The starting design was a 94-residue helical minibinder set against a histone family DNA-binding protein from Clostridia.

Target sequence: MCAIKREAVNTKEAVALVARRMGCYAKDARELLLEHFPTVITEAVSQGKKVHLAGLGTFYPRRGRKGLRVAFRPARGLIRAVREKADK

Starting binder sequence: GLPDTLDLIEELVNMGELEQALALADAAVDAYPGNKYVQYDLEMVHSAFETAIAEAKQELRAAGGTSKALIAEIKQFKRDKAFAKRLMVKNANQ

Predicted complex (target, then binder):
């Protein structure tokens, strides 16, 4: 359990929100978000490649003392948009 | 220490504070010359400027190509990217 509970958008809710925005079935959004998107990331990052998704951010391999990690850096527009909404 | 410095550089990148990340990476090259983990962080910072340039260029296009602020920001990011590259070369040669 999380030590500090805050309202969260869980997997089912995120899928439903994306499906509504796209005008598609929840099943299709689920396949995109939980199967195909992670597969693209896995295949690219395991080969040492970055996945840059404008507006979202970049998944990239980060090498360190404990070996290879999958890391994520948010896009500048996402950081800015989140800060602006949180400030207000 | 070195692990804390490496982690802070990454945290600054993730917060969008790229110039601060670059400044700390510069200091890390001086403190830990030739270190391979510093090299990995320099590569990360350089890549972050690459994507920031790409993203700012998209914003400029969406704004009609005439924003003086975005043009100036892109120019600064290109200078910072070039500096990060020089640090990568410097550290690799130590």
């Amino acid at each position: 359990m999380c030590a500090i509970k805050r309202e969260a958008v869980n997997t089912k809710e995120a899928v439903a929100l994306v499906a509504r925005r796209m005008g598609c079935y929840a099943k299709d959004a689920r396949e995109l978000l939980l199967e195909h998107f992670p597969t693209v990331i896995t295949e690219a990052v395991s080969q040492g490649k970055k996945v840059h998704l404008a507006g979202l951010g970049t998944f990239y391999p980060r090498r360190g003392r404990k070996g290879l990690r999958v890391a994520f850096r948010p896009a500048r527009g996402l950081i800015r948009a989140v800060r602006e909404k949180a400030d207000k | 220490g070195l692990p804390d410095t490496l982690d802070l550089i990454e945290e600054l990148v993730n917060m969008g504070e790229l110039e601060q990340a670059l400044a700390l990476a510069d200091a890390a090259v001086d403190a830990y010359p030739g270190n391979k983990y510093v090299q990995y962080d320099l590569e990360m910072v350089h890549s972050a400027f690459e994507t920031a340039i790409a993203e700012a260029k998209q914003e400029l296009r969406a704004a009609g190509g005439t924003s003086k602020a975005l043009i100036a920001e892109i120019k600064q990011f290109k200078r910072d990217k070039a500096f990060a590259k020089r640090l990568m070369v410097k550290n690799a040669n130590q």

Nothing was tested experimentally; all structures and effects on binding were computed.

The binder lay across a strongly basic surface. From helix 1, E10 formed salt bridges with target R62 and R69. Helix 3 ran along the target's strands and brought E55 and E59 to the target helix bearing R76 and R80, while E73 reached target R76 from helix 4. Each round made one or more swaps in the reference, the best binder up to that point, and was judged against it.

## Round 1

E10->K was predicted to be very harmful. The glutamate had rested against target R62 and paired with both it and R69, whereas the lysine variant could not be placed reliably. A positive charge probably turned attraction to these arginines into repulsion.

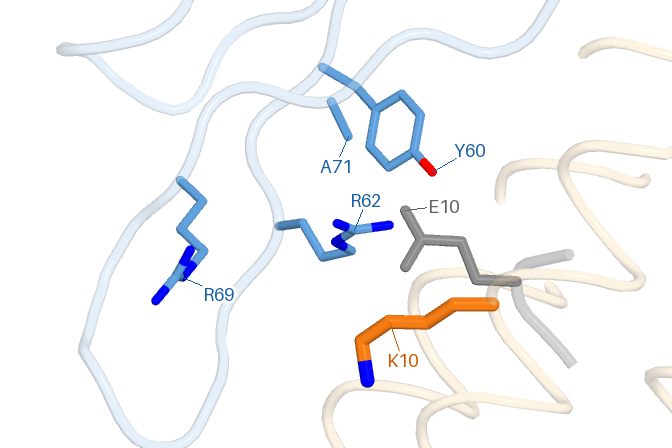
E10->K beside target R62 and R69, with the old side chain gray, the new one orange and target residues blue. In every panel, a dashed line is a polar contact in that particular model; the description keeps to bonds found in a majority of the models.

## Round 2

Together, P3->E + L6->V + E55->L + Q58->M were predicted to do severe harm. P3 had leaned on target R65, and E55 had hydrogen-bonded to target H52 and the R76 backbone; L6 and Q58 were marginal. No dependable binding mode remained. Leucine's side chain cannot make those hydrogen bonds, but its share of the damage was not isolated.

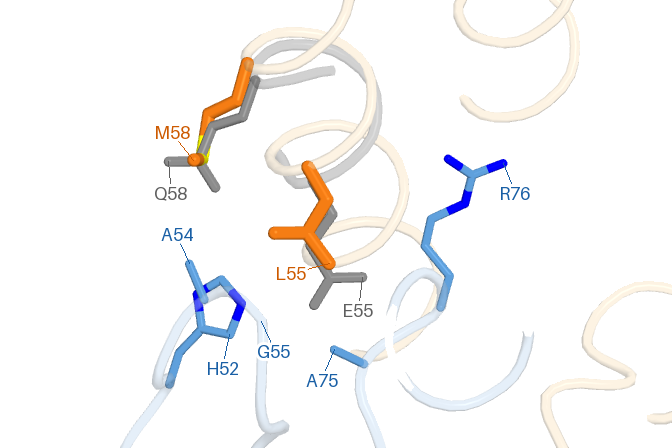
E55->L and Q58->M, overlaid on the earlier pose, near target H52, A54 and R76.

## Round 3

E55->N alone was also predicted to be very harmful. Besides hydrogen bonding, this helix 3 glutamate had lain against target A75 and R76, and without it the docking became uncertain. Asparagine is polar but shorter and neutral, suggesting that reach, charge or both mattered.

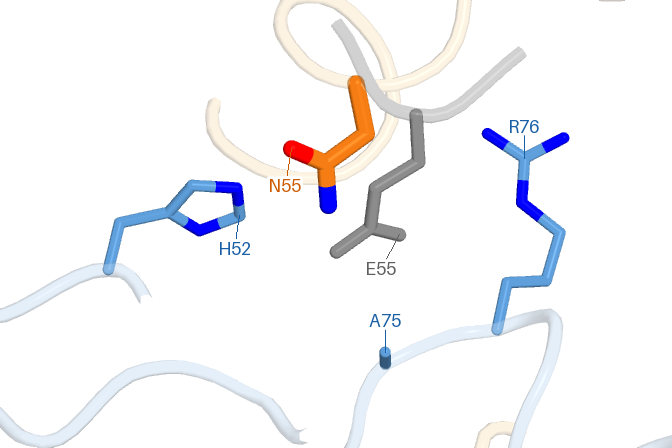
E55->N with target H52, A75 and R76.

## Round 4

The prediction for E59->D was harmful. E59 had bridged target R76 and R80, and the variant had no well-defined placement. Since aspartate keeps the charge, its shorter reach was the likely cause.

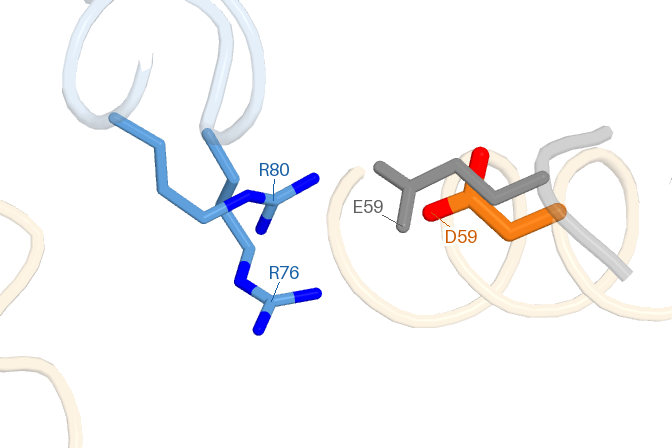
E59->D with target R76 and R80.

## Round 5

N14->Q was predicted to be harmless but no improvement, and was not kept. This helix 1 residue traded contact with target P74 for a hydrogen bond to the target F72 backbone. Binder S47 and E50 also engaged target K50, without evident benefit.

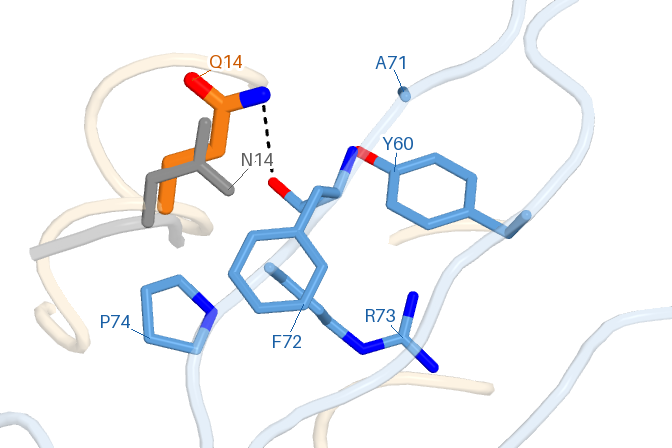
N14->Q near target F72 and P74.

## Round 6

Y40->E came out as harmful in the prediction. The helix 3 tyrosine had lain against target R63, and the glutamate variant gave no trustworthy arrangement. An aromatic ring may suit this arginine better than an opposite charge does.

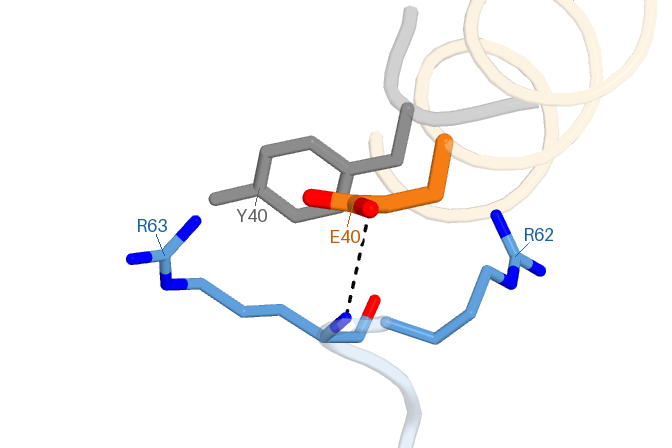
Y40->E beside target R62 and R63.

## Round 7

E17->Q was predicted to make essentially no difference. The loop residue lost its salt bridge to target R83 and found no lasting replacement, while binder S47 and E50 picked up target K50. The bridge appeared dispensable.

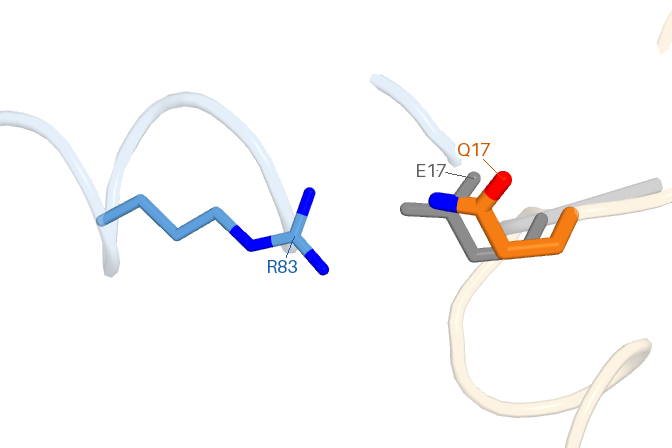
E17->Q with target R83.

## Round 8

The charge reversal E17->R was likewise predicted to be harmless. Arginine made no stable target contact, and both the bridge to target R83 and the hydrogen bond from E55 to target H52 disappeared. Charge at this loop position seemed to matter little.

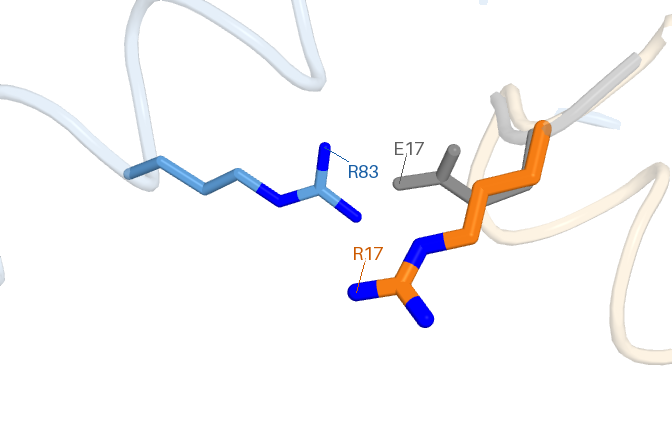
E17->R with target R83.

## Round 9

For L6->V, the predicted effect was neutral. The helix 1 leucine had only grazed target R62 and R65, and valine grazed R62 alone. Binder P3 and N14 lost their packing against target R65 and P74 at no apparent cost.

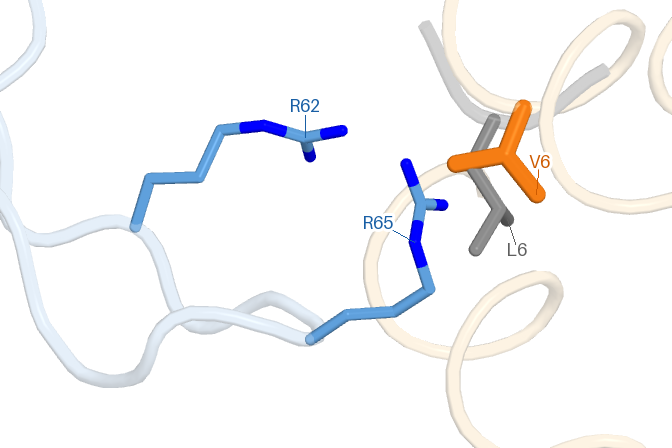
L6->V near target R62 and R65.

## Round 10

E59->R was predicted to be harmful. An acid paired with target R76 and R80 became another arginine, and the binder's position grew uncertain. As with aspartate, disrupted pairing was a plausible cause, here perhaps compounded by repulsion.

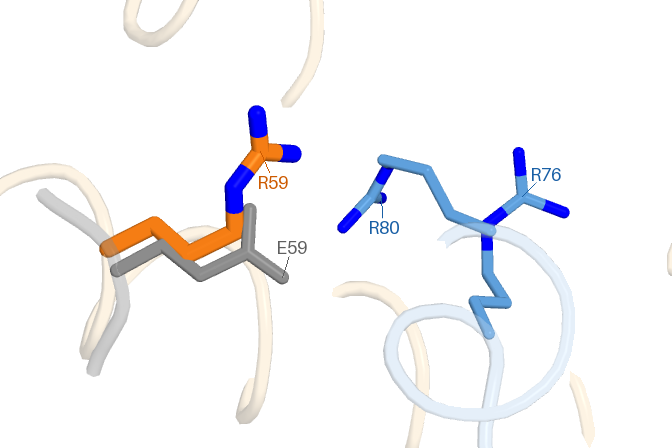
E59->R with target R76 and R80.

## Round 11

E73->G was expected to harm binding. Glycine removed the side chain that had paired with target R76, and no clear complex emerged. It may also have loosened helix 4, since glycine generally destabilizes helices.

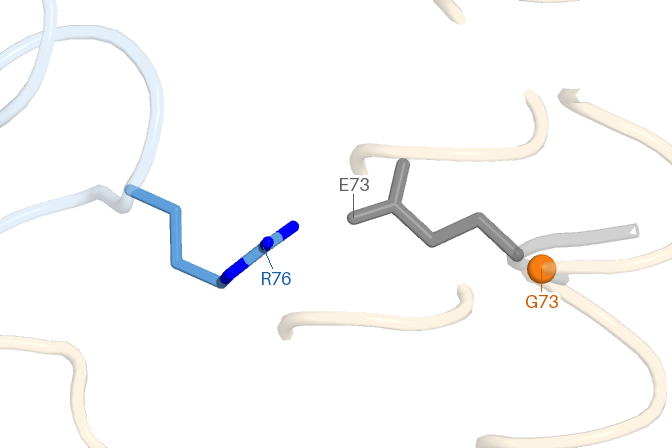
E73->G beside target R76.

## Round 12

The combination E10->K + Y40->F + T51->S + E73->D was predicted to be highly harmful. The original residues had met target R62 and R69, R63, H52, and R76, respectively; the variant could not be docked convincingly. E10->K had been very damaging alone, so the three conservative swaps could not be judged.

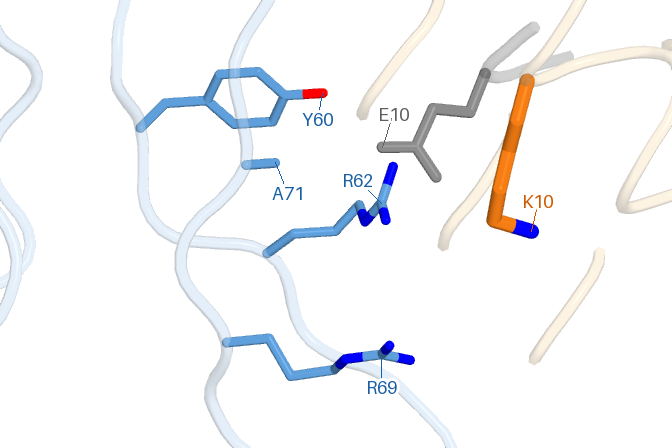
E10->K among target Y60, R62, R69 and A71.

## Round 13

T51->D was predicted to be very helpful, and the variant replaced the starting design as the reference. In helix 3, threonine had simply rested on target H52. Aspartate kept that contact, formed salt bridges with target K50 and R73, and hydrogen-bonded to target T58. Nearby, binder S47 and E50 also engaged target K50. A short carboxylate apparently fitted this basic site, satisfying partners that threonine had left unused.

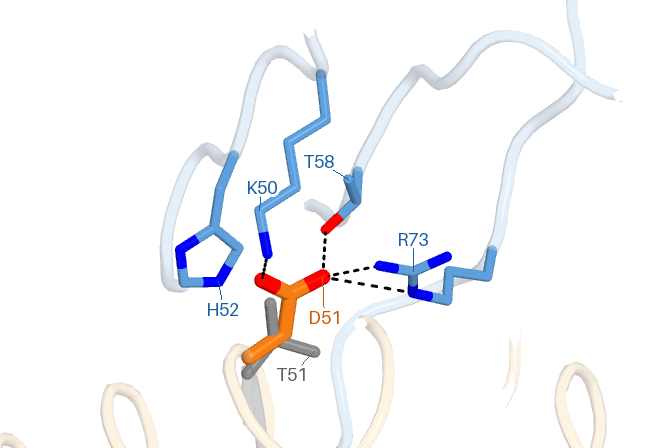
T51->D among target K50, H52, T58 and R73.

## Round 14

Y40->E + D41->E + E50->D + A56->L, all in helix 3, were predicted to be very harmful. Each position kept its target partner (R63, R62, K50 and, faintly, R76). However, M44 slipped off target R62, and E55 lost its hydrogen bond to the target R76 backbone. Y40->E had been harmful alone and may have contributed, but the largely preserved contacts did not explain so great a decline.

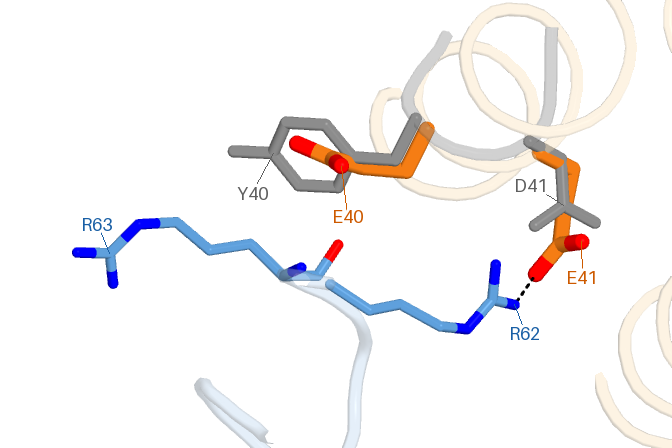
Y40->E and D41->E beside target R62 and R63.

## Round 15

Y37->D + M44->D + Q58->V + V89->E gave a strongly harmful prediction. D37 retained target R65 but lost G64. D44 kept methionine's contacts with target Y60 and R62 and added salt bridges to target R62 and R73, while V58 and E89 made no lasting contact. Elsewhere, E55 lost its hydrogen bond to target H52. Giving up aromatic and hydrophobic surface may have outweighed the new bridges, although no single swap could be blamed.

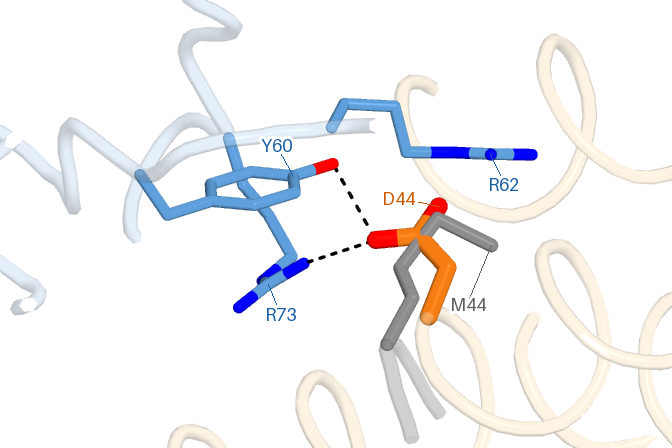
M44->D with target Y60, R62 and R73.

## Round 16

Repeated on the reference carrying D51, E59->D was again predicted to be harmful. Aspartate held target R80 but no longer bridged to R76, and E55 lost packing against target H52, A54 and R76. This supported the inference that spanning both arginines took glutamate's length.

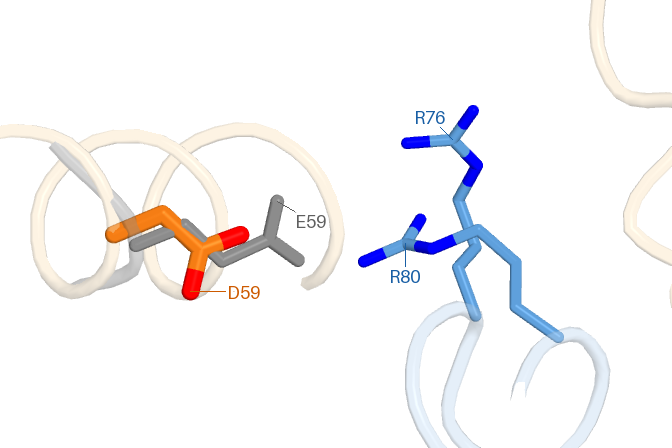
E59->D near target R76 and R80.

## Round 17

L6->R was predicted to be helpful and was carried forward. Where leucine had made only glancing contact, the new residue hydrogen-bonded to target R62 and the R63 backbone. These bonds apparently outweighed placing a positive charge near target R62. Arginine offers reach and hydrogen bond donors that the leucine and valine side chains lack.

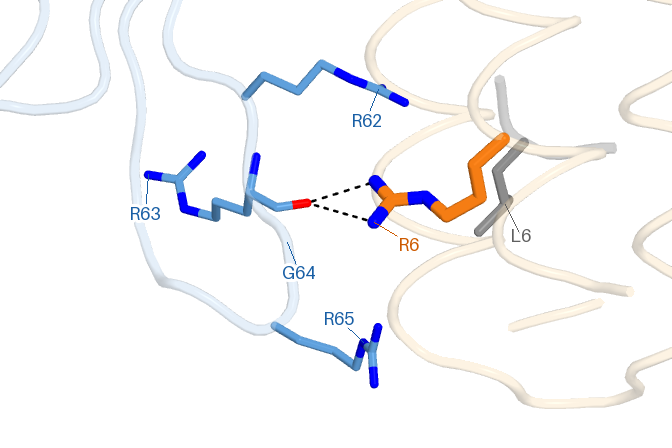
L6->R alongside target R62, R63, G64 and R65.

## Round 18

A56->S was predicted to be harmful. Alanine had scarcely reached target R76, whereas serine hydrogen-bonded to it and binder F77 settled against it. Meanwhile, that arginine lost its salt bridge with E59 and its packing with E55. Serine may have drawn it away from better partners.

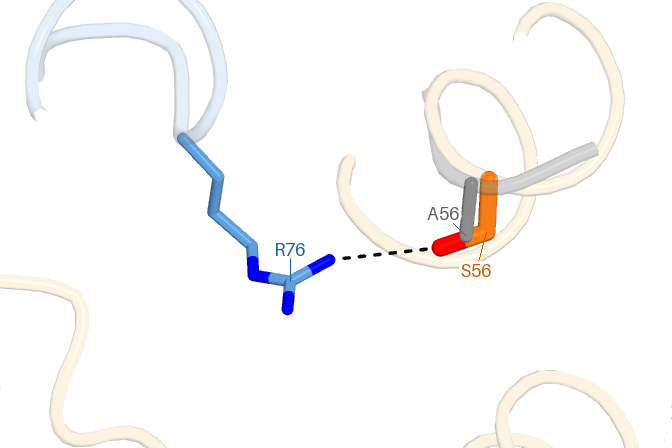
A56->S beside target R76.

## Round 19

As a set, V13->S + N14->Q + A54->I + A56->S were predicted to be helpful, giving a new reference. S13 largely withdrew from target R73. Q14, replacing an asparagine by then only loosely engaged, lay against that arginine and hydrogen-bonded to target Y60 and the F72 backbone. I54 turned a marginal contact with target H52 into packing, while S56 only brushed target R76. Binder D7 gained a salt bridge to target R62 as D41 lost one.

On earlier references, N14->Q alone had been neutral and A56->S harmful. The gain could therefore reflect the other swaps or their combination, and none could be credited individually.

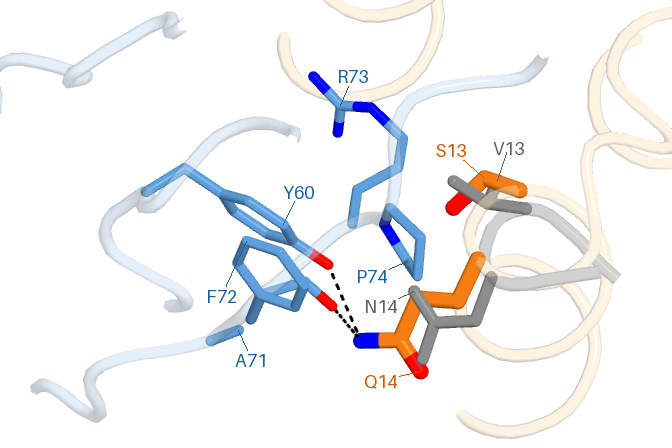
N14->Q and V13->S near target Y60, F72 and R73.

## The final design and what the target favored

The round 19 design was the best overall, with predicted binding far better than at the start. It carried L6->R + V13->S + N14->Q + T51->D + A54->I + A56->S, and its interface was modelled with confidence.

Final binder sequence: GLPDTRDLIEELSQMGELEQALALADAAVDAYPGNKYVQYDLEMVHSAFEDAIIESKQELRAAGGTSKALIAEIKQFKRDKAFAKRLMVKNANQ

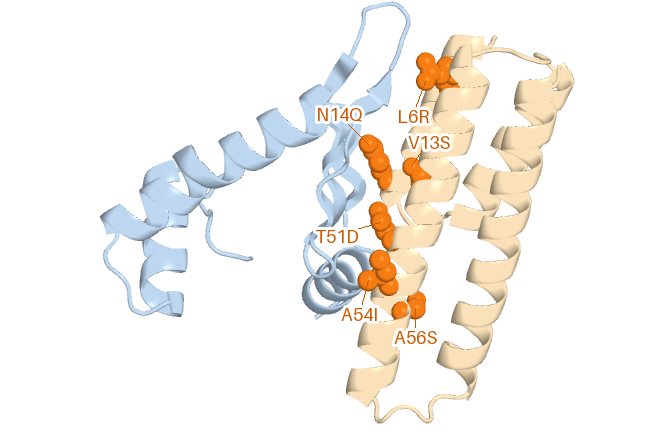
The whole final complex, with the target pale blue, the binder pale orange and side chains that differ from the start as orange spheres.

The predictions favored a binder with precisely placed acids. These were glutamate at position 10 for target R62 and R69, aspartate at 51 for target K50 and R73, glutamate at 55 for target H52 and the R76 backbone, and glutamates at 59 and 73 for the target's R76 and R80 helix. They also favored tyrosine over glutamate at binder position 40, and a long hydrogen bond donor, arginine, at 6. Glutamine at 14 and isoleucine at 54 were favored only as part of a group, while position 17 tolerated acidic, neutral and basic side chains.

The swaps to avoid, by these predictions, were those that reversed the charge at binder position 10 or 59, shortened the side chain at 55 or 59, or removed it at 73. Extra acid was no general remedy for this basic target: every variant that put it in place of binder Y37, Y40 or M44 fared worse, although only Y40 was examined alone.